The target is an Arm DNA-binding domain-containing protein from Bacteroidales.

Target sequence: MATIKVKFRASSVEMKEGSLYYQVIHNRLARQVHTGYKLFPSEWDAGISEIVMDSGTEGGRRNYLLSVKTALAENLSRLRSIIAQQGCF

Starting nanobody, numbered sequentially along its chain: QVQLQESGGGLVQAGDSLRLSCAASGRTFLIGAMGWFRQAPGKEREFVAGIRWSGGSTHYADFVKGRFTISRDNVKNTVYLQMNSLKPEDTAVYYCAAGLLPSPSDDEDGYIYWGQGTQVTVSS

All structures and binding outcomes here are computed predictions, not measurements.

## Design 1

Problem: Which is predicted to bind more tightly, the starting nanobody or its variant with S to E at position 103?

Solution: The starting nanobody. In CDR3, S103 hydrogen-bonds to target Y37, which glutamate only grazes. Binder I112 gains contact with target F89, but CDR1 loses hydrogen bonds to target R78 and Q86.

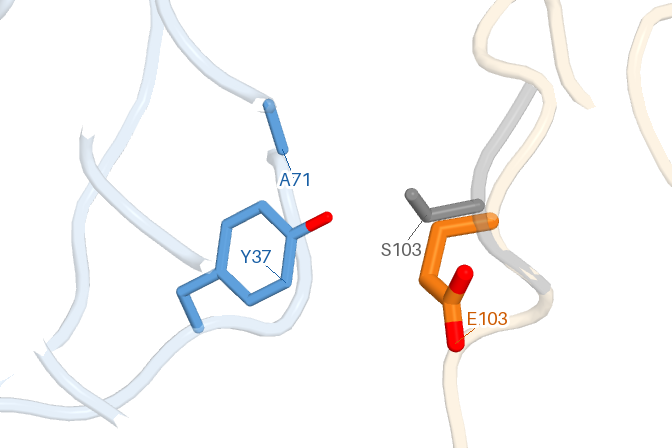
S to E at position 103 beside target Y37 and A71, with the old side chain gray, the new orange and the target blue. Only one of the repeated predictions is pictured each time, with dashes for its possible hydrogen bonds; the discussion ignores those that don't recur across predictions.

## Design 2

Problem: Should F to L at position 29 with L to V at position 30 bind better or worse than the running best?

Solution: Worse, by prediction. Both original CDR1 residues rest against target I82 and Q86. Smaller side chains may cover this patch less well, but the variant cannot be placed reliably.

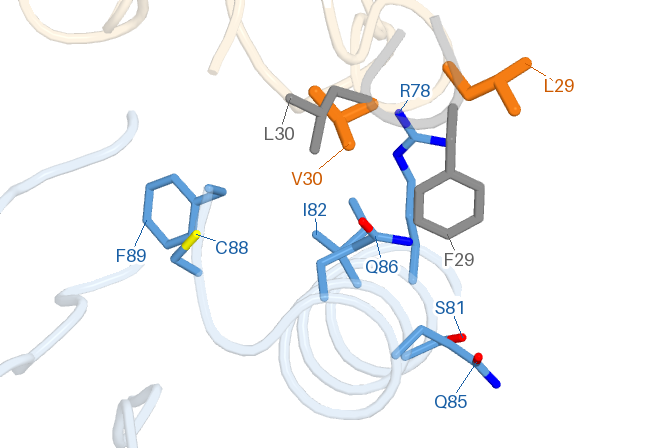
The mutations at positions 29 and 30 near target I82, Q86 and F89.

## Design 3

Problem: Does L to E at position 30 with R to W at position 52 favor binding?

Solution: It strongly disfavors predicted binding, and the pose is uncertain. The pair puts a charge where leucine meets target I82 and F89, and removes CDR2's salt bridge to target E74. Either could be costly.

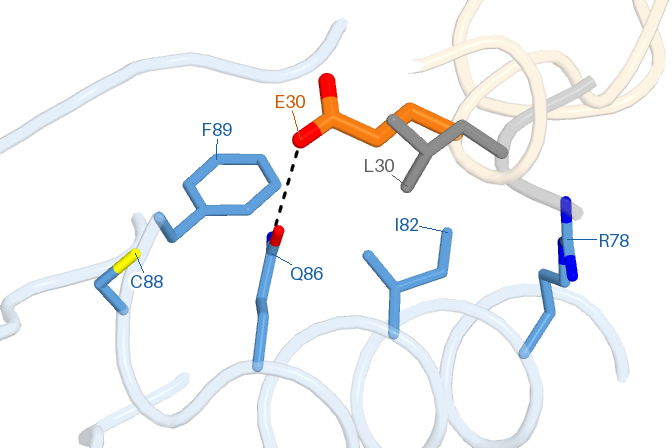
L to E at position 30 near target I82 and F89.

## Design 4

Problem: Is G to D at position 32 neutral for binding?

Solution: No, it is predicted to be very detrimental. G32 in CDR1 just brushes target R78. Aspartate might seem a good partner for arginine, but no dependable pose emerges, perhaps because a side chain lacks room.

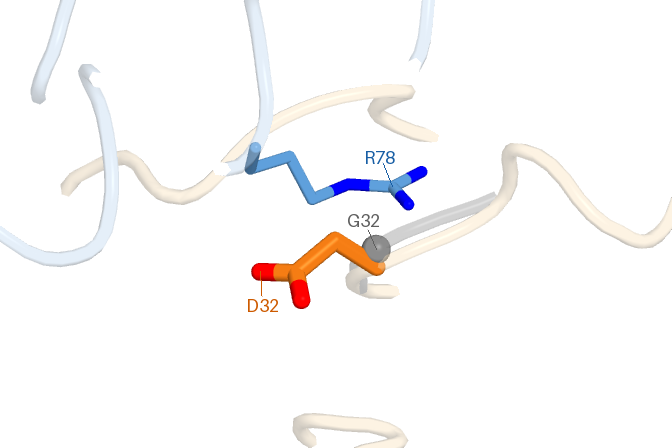
G to D at position 32, overlaid on the earlier pose beside target R78.

## Design 5

Problem: Is F to W at position 29 with Y to H at position 113 enhancing, neutral or detrimental?

Solution: Strongly detrimental to predicted affinity. F29 lies against target I82, Q85 and Q86, while Y113 in CDR3 skims target F89. Tryptophan may be too bulky, but the uncertain pose leaves the cause open.

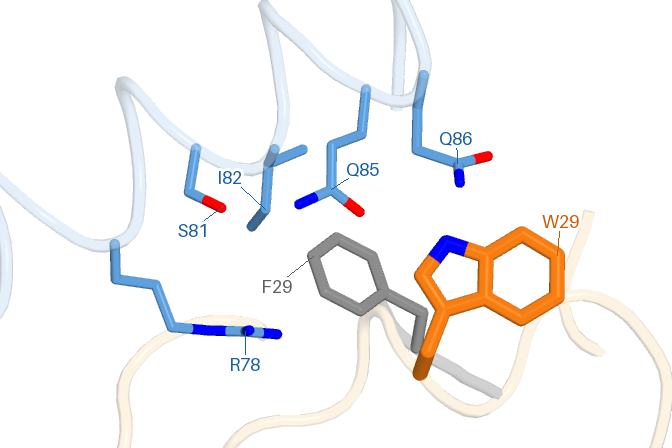
F to W at position 29, overlaid on the earlier pose near target I82, Q85 and Q86.

## Design 6

Problem: Might G to A at position 110 weaken binding?

Solution: No, better binding is expected, and this becomes the running best. Glycine lightly touches target H34, and alanine extends that touch to T35 and G36. Such faint contacts explain little, though alanine may also steady CDR3.

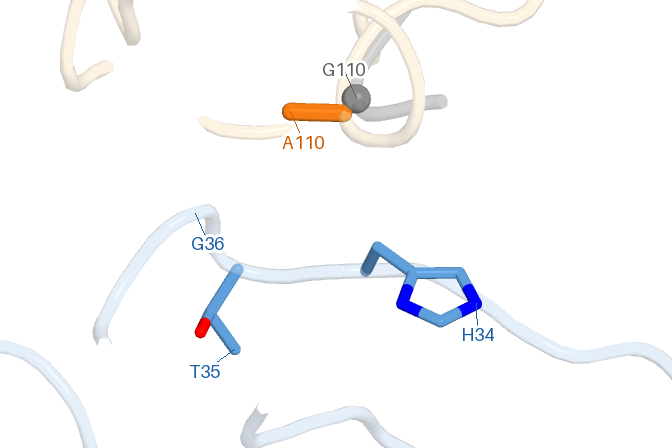
G to A at position 110 beside target H34, T35 and G36.

## Design 7

Problem: Which binds more tightly, the running best or its variant with F to L at position 29 and S to N at position 103?

Solution: The variant, by prediction, so both mutations are kept. L29 retains its backbone hydrogen bond to target R78 but gives up phenylalanine's packing. N103 trades serine's bond to target Y37 for packing there and a bond to the target's T35 backbone. Binder Q1 gains target F89, while L100 leaves target I82. Asparagine's longer polar reach may help, but neither mutation is tested alone.

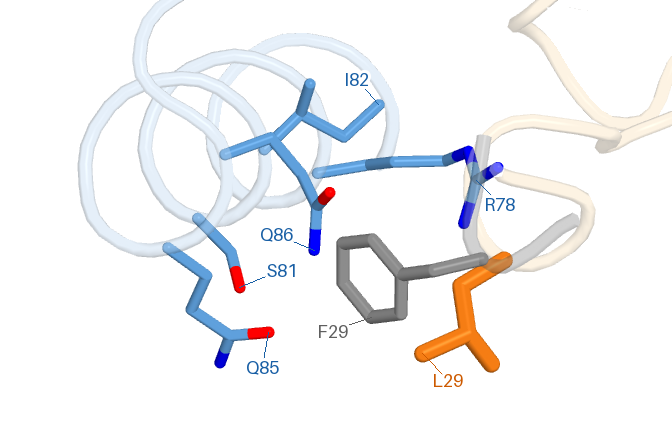
F to L at position 29 near target R78, I82 and Q86.

## Design 8

Problem: Should P to W at position 102 bind better or worse than the running best?

Solution: Better, by prediction, and it is carried forward. Proline by now only grazes target N75 and R78. Tryptophan lies against target E74 and R78, and its backbone hydrogen-bonds to N75, plausibly using the amide hydrogen that proline lacks. Binder N103 also bonds to target N75, and L100 regains target I82.

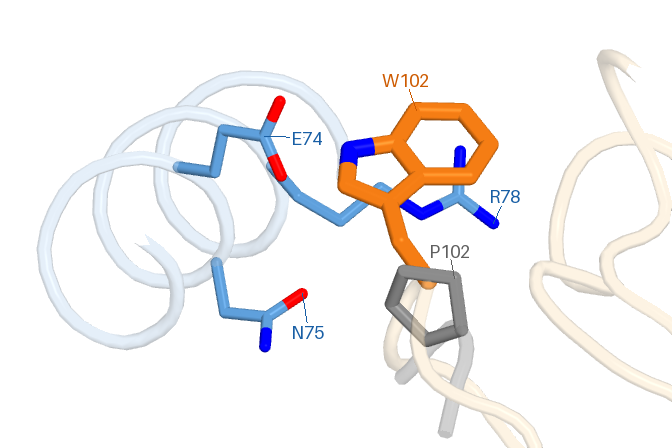
P to W at position 102 beside target E74, N75 and R78.

## Design 9

Problem: Does D to Q at position 109 with Y to R at position 113 favor binding?

Solution: Predicted binding is about the same, so the running best stays. Glutamine rests on target H34 as aspartate does, suggesting that this contact needs no charge. R113 loses tyrosine's faint touch on target F89, and some contacts shift elsewhere.

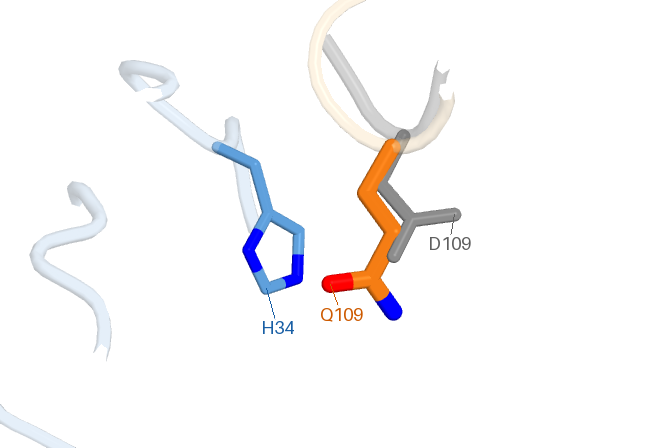
D to Q at position 109 beside target H34.

## Design 10

Problem: Is G to W at position 32 neutral for binding?

Solution: No, a large loss is predicted, with no reliable pose. Tryptophan and aspartate both fare badly beside target R78 despite their different chemistry, suggesting a need for glycine's small size or flexibility.

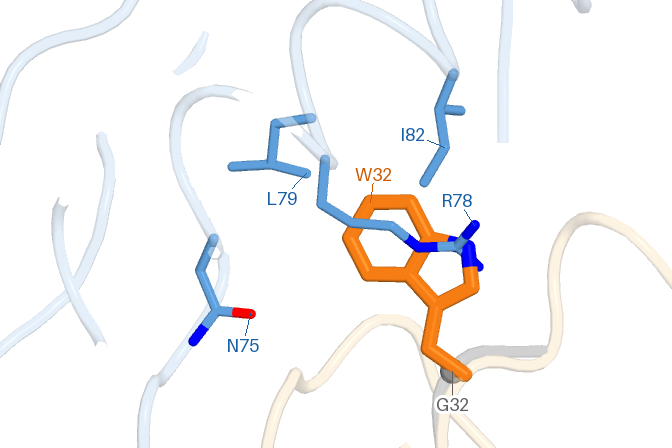
G to W at position 32, overlaid on the earlier pose near target R78 and L79.

## Design 11

Problem: Is L to T at position 101 enhancing, neutral or detrimental?

Solution: Strongly detrimental to predicted affinity. Leucine nestles among target Y22, V33, T35, N75 and L79, whereas threonine reaches only N75. The shorter, more polar side chain probably leaves this largely hydrophobic pocket unfilled.

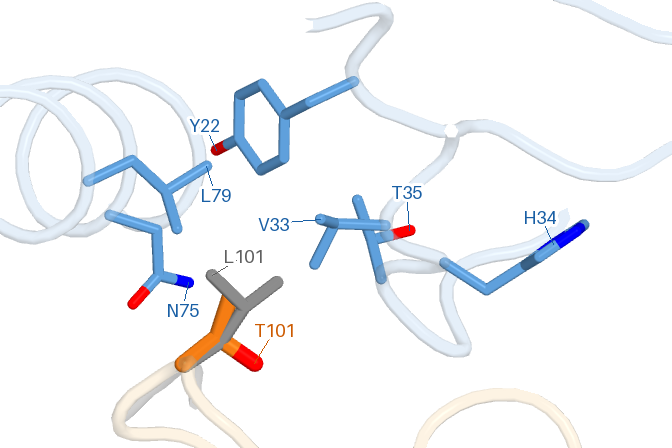
L to T at position 101 among target Y22, V33, N75 and L79.

## Design 12

Problem: Might L to W at position 30 weaken binding?

Solution: Yes, much poorer binding is expected. Tryptophan keeps leucine's contacts with target R78, Q86 and F89 and adds I82 and C88. However, binder Q1 loses target F89, and R27 loses its bonds to the target backbone. The larger ring may displace its neighbors.

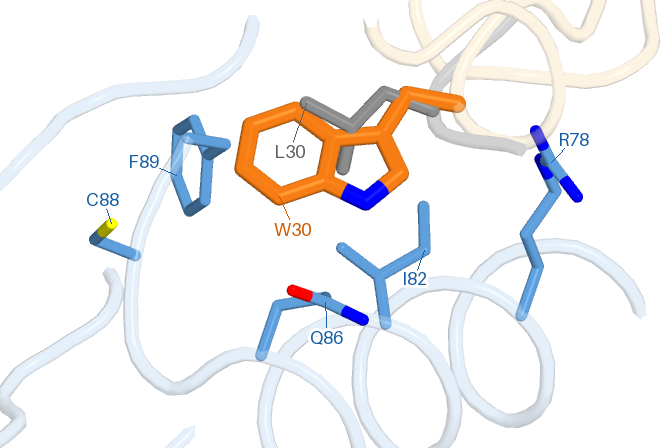
L to W at position 30 near target I82, Q86, C88 and F89.

## Design 13

Problem: Which binds more tightly, the running best or its variant with R to H at position 27?

Solution: Neither; they are predicted to be equivalent, and the running best stays. R27 in CDR1 hydrogen-bonds to target Q86 and C88, while histidine merely brushes Q86. Those bonds apparently contribute little.

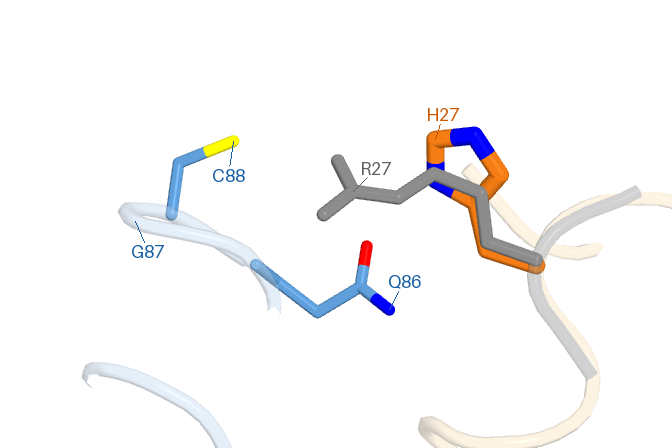
R to H at position 27 beside target Q86, G87 and C88.

## Design 14

Problem: Should L to F at position 100 bind better or worse than the running best?

Solution: Far worse, by prediction. Phenylalanine keeps leucine's packing on target V33, I82 and F89 and adds R78 and L79. Yet binder Q1 and R27 lose contacts, so the ring may fit this hydrophobic site poorly despite touching more of it.

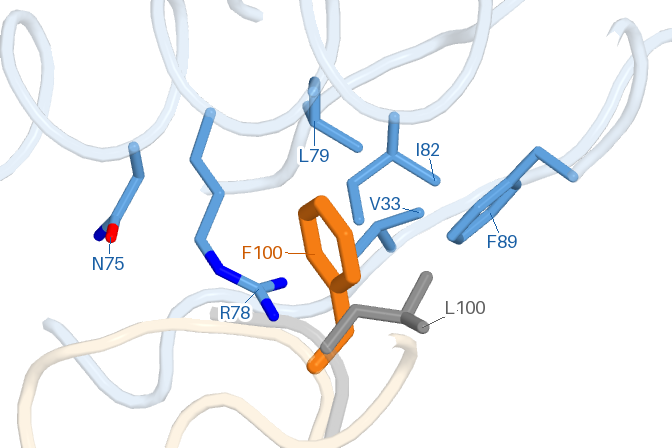
L to F at position 100 among target V33, L79, I82 and F89.

## Design 15

Problem: Does R to K at position 52 with L to H at position 100 favor binding?

Solution: It strongly disfavors predicted binding, and the pose is unresolved. Lysine keeps the charge that pairs with target E74 but has less reach. Histidine brings a polar ring to leucine's hydrophobic site. Their effects cannot be separated.

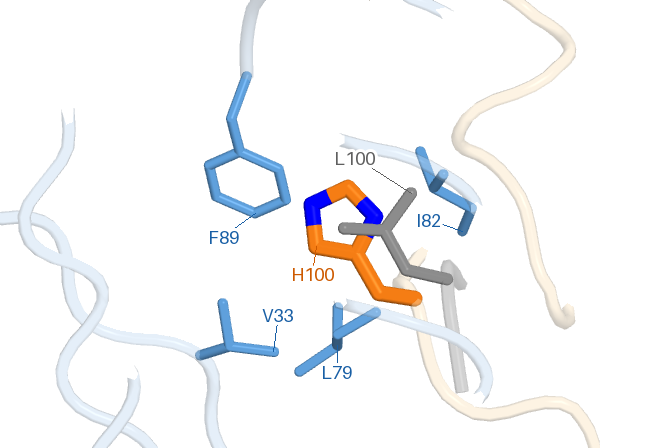
L to H at position 100 among target V33, I82 and F89.

## Design 16

Problem: Is R to N at position 27 neutral for binding?

Solution: Yes, it is predicted to be neutral, and the running best stays. Asparagine keeps a hydrogen bond to target Q86 but loses arginine's bonds to the target backbone, again suggesting that these are dispensable.

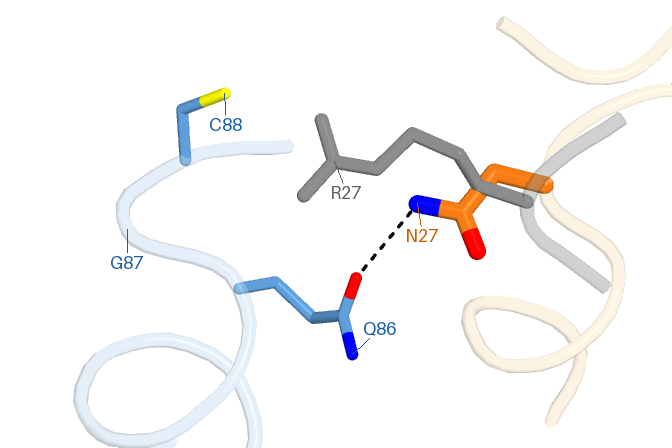
R to N at position 27 beside target Q86, G87 and C88.

## Design 17

Problem: Is R to E at position 27 with S to I at position 105 enhancing, neutral or detrimental?

Solution: Strongly detrimental to predicted affinity, with no trustworthy pose. Since position 27 tolerates histidine and asparagine, losing arginine is an unlikely cause. The negative charge may be responsible, or isoleucine's bulk where S105 in CDR3 skims target T35 and G36.

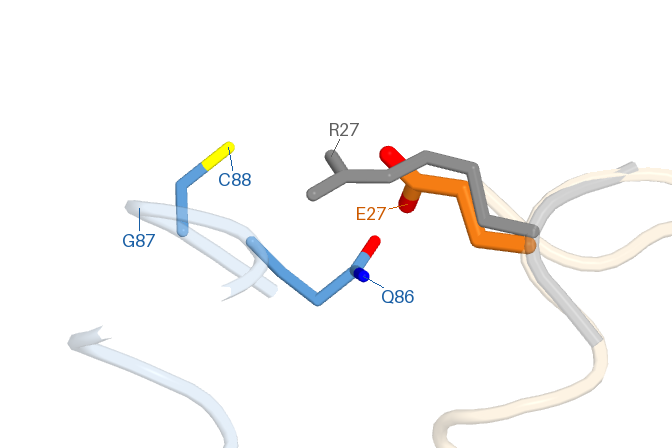
R to E at position 27, overlaid on the earlier pose near target Q86 and C88.

## What the predictions favor

Design 8 is the best overall, with a confidently modelled interface and far better predicted binding than the start. It carries G to A at position 110, F to L at position 29, S to N at position 103 and P to W at position 102.

Final sequence: QVQLQESGGGLVQAGDSLRLSCAASGRTLLIGAMGWFRQAPGKEREFVAGIRWSGGSTHYADFVKGRFTISRDNVKNTVYLQMNSLKPEDTAVYYCAAGLLWNPSDDEDAYIYWGQGTQVTVSS

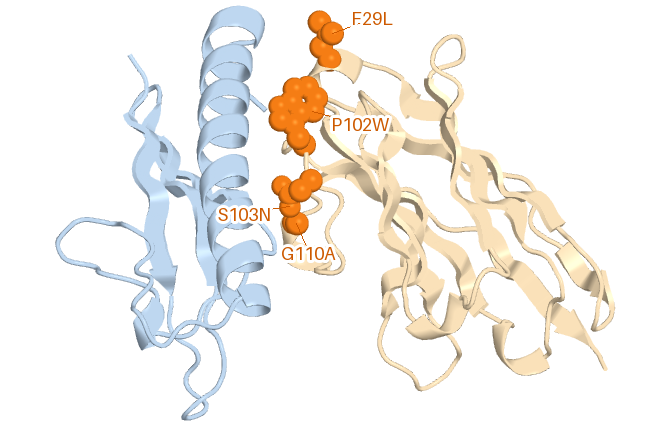
The final complex, with the target pale blue, the binder pale orange and the mutated side chains as orange spheres.

The predictions favor leucines at binder positions 30, 100 and 101, covering the hydrophobic surface around target Y22, V33, L79, I82 and F89. Beside them, tryptophan suits position 102 against target E74 and R78, and a neutral polar residue suits position 103 near target T35 and Y37. Alanine is preferred to glycine at position 110.

Binder R52 and D107 form salt bridges with target E74 and K38, though neither is tested alone. Position 27 accepts histidine or asparagine, and positions 109 and 113 appear tolerant.

The predictions argue against replacing glycine at position 32, large rings at 30 or 100, threonine at 101 and glutamate at 103. At the leucine sites, fit appears to matter more than added contact.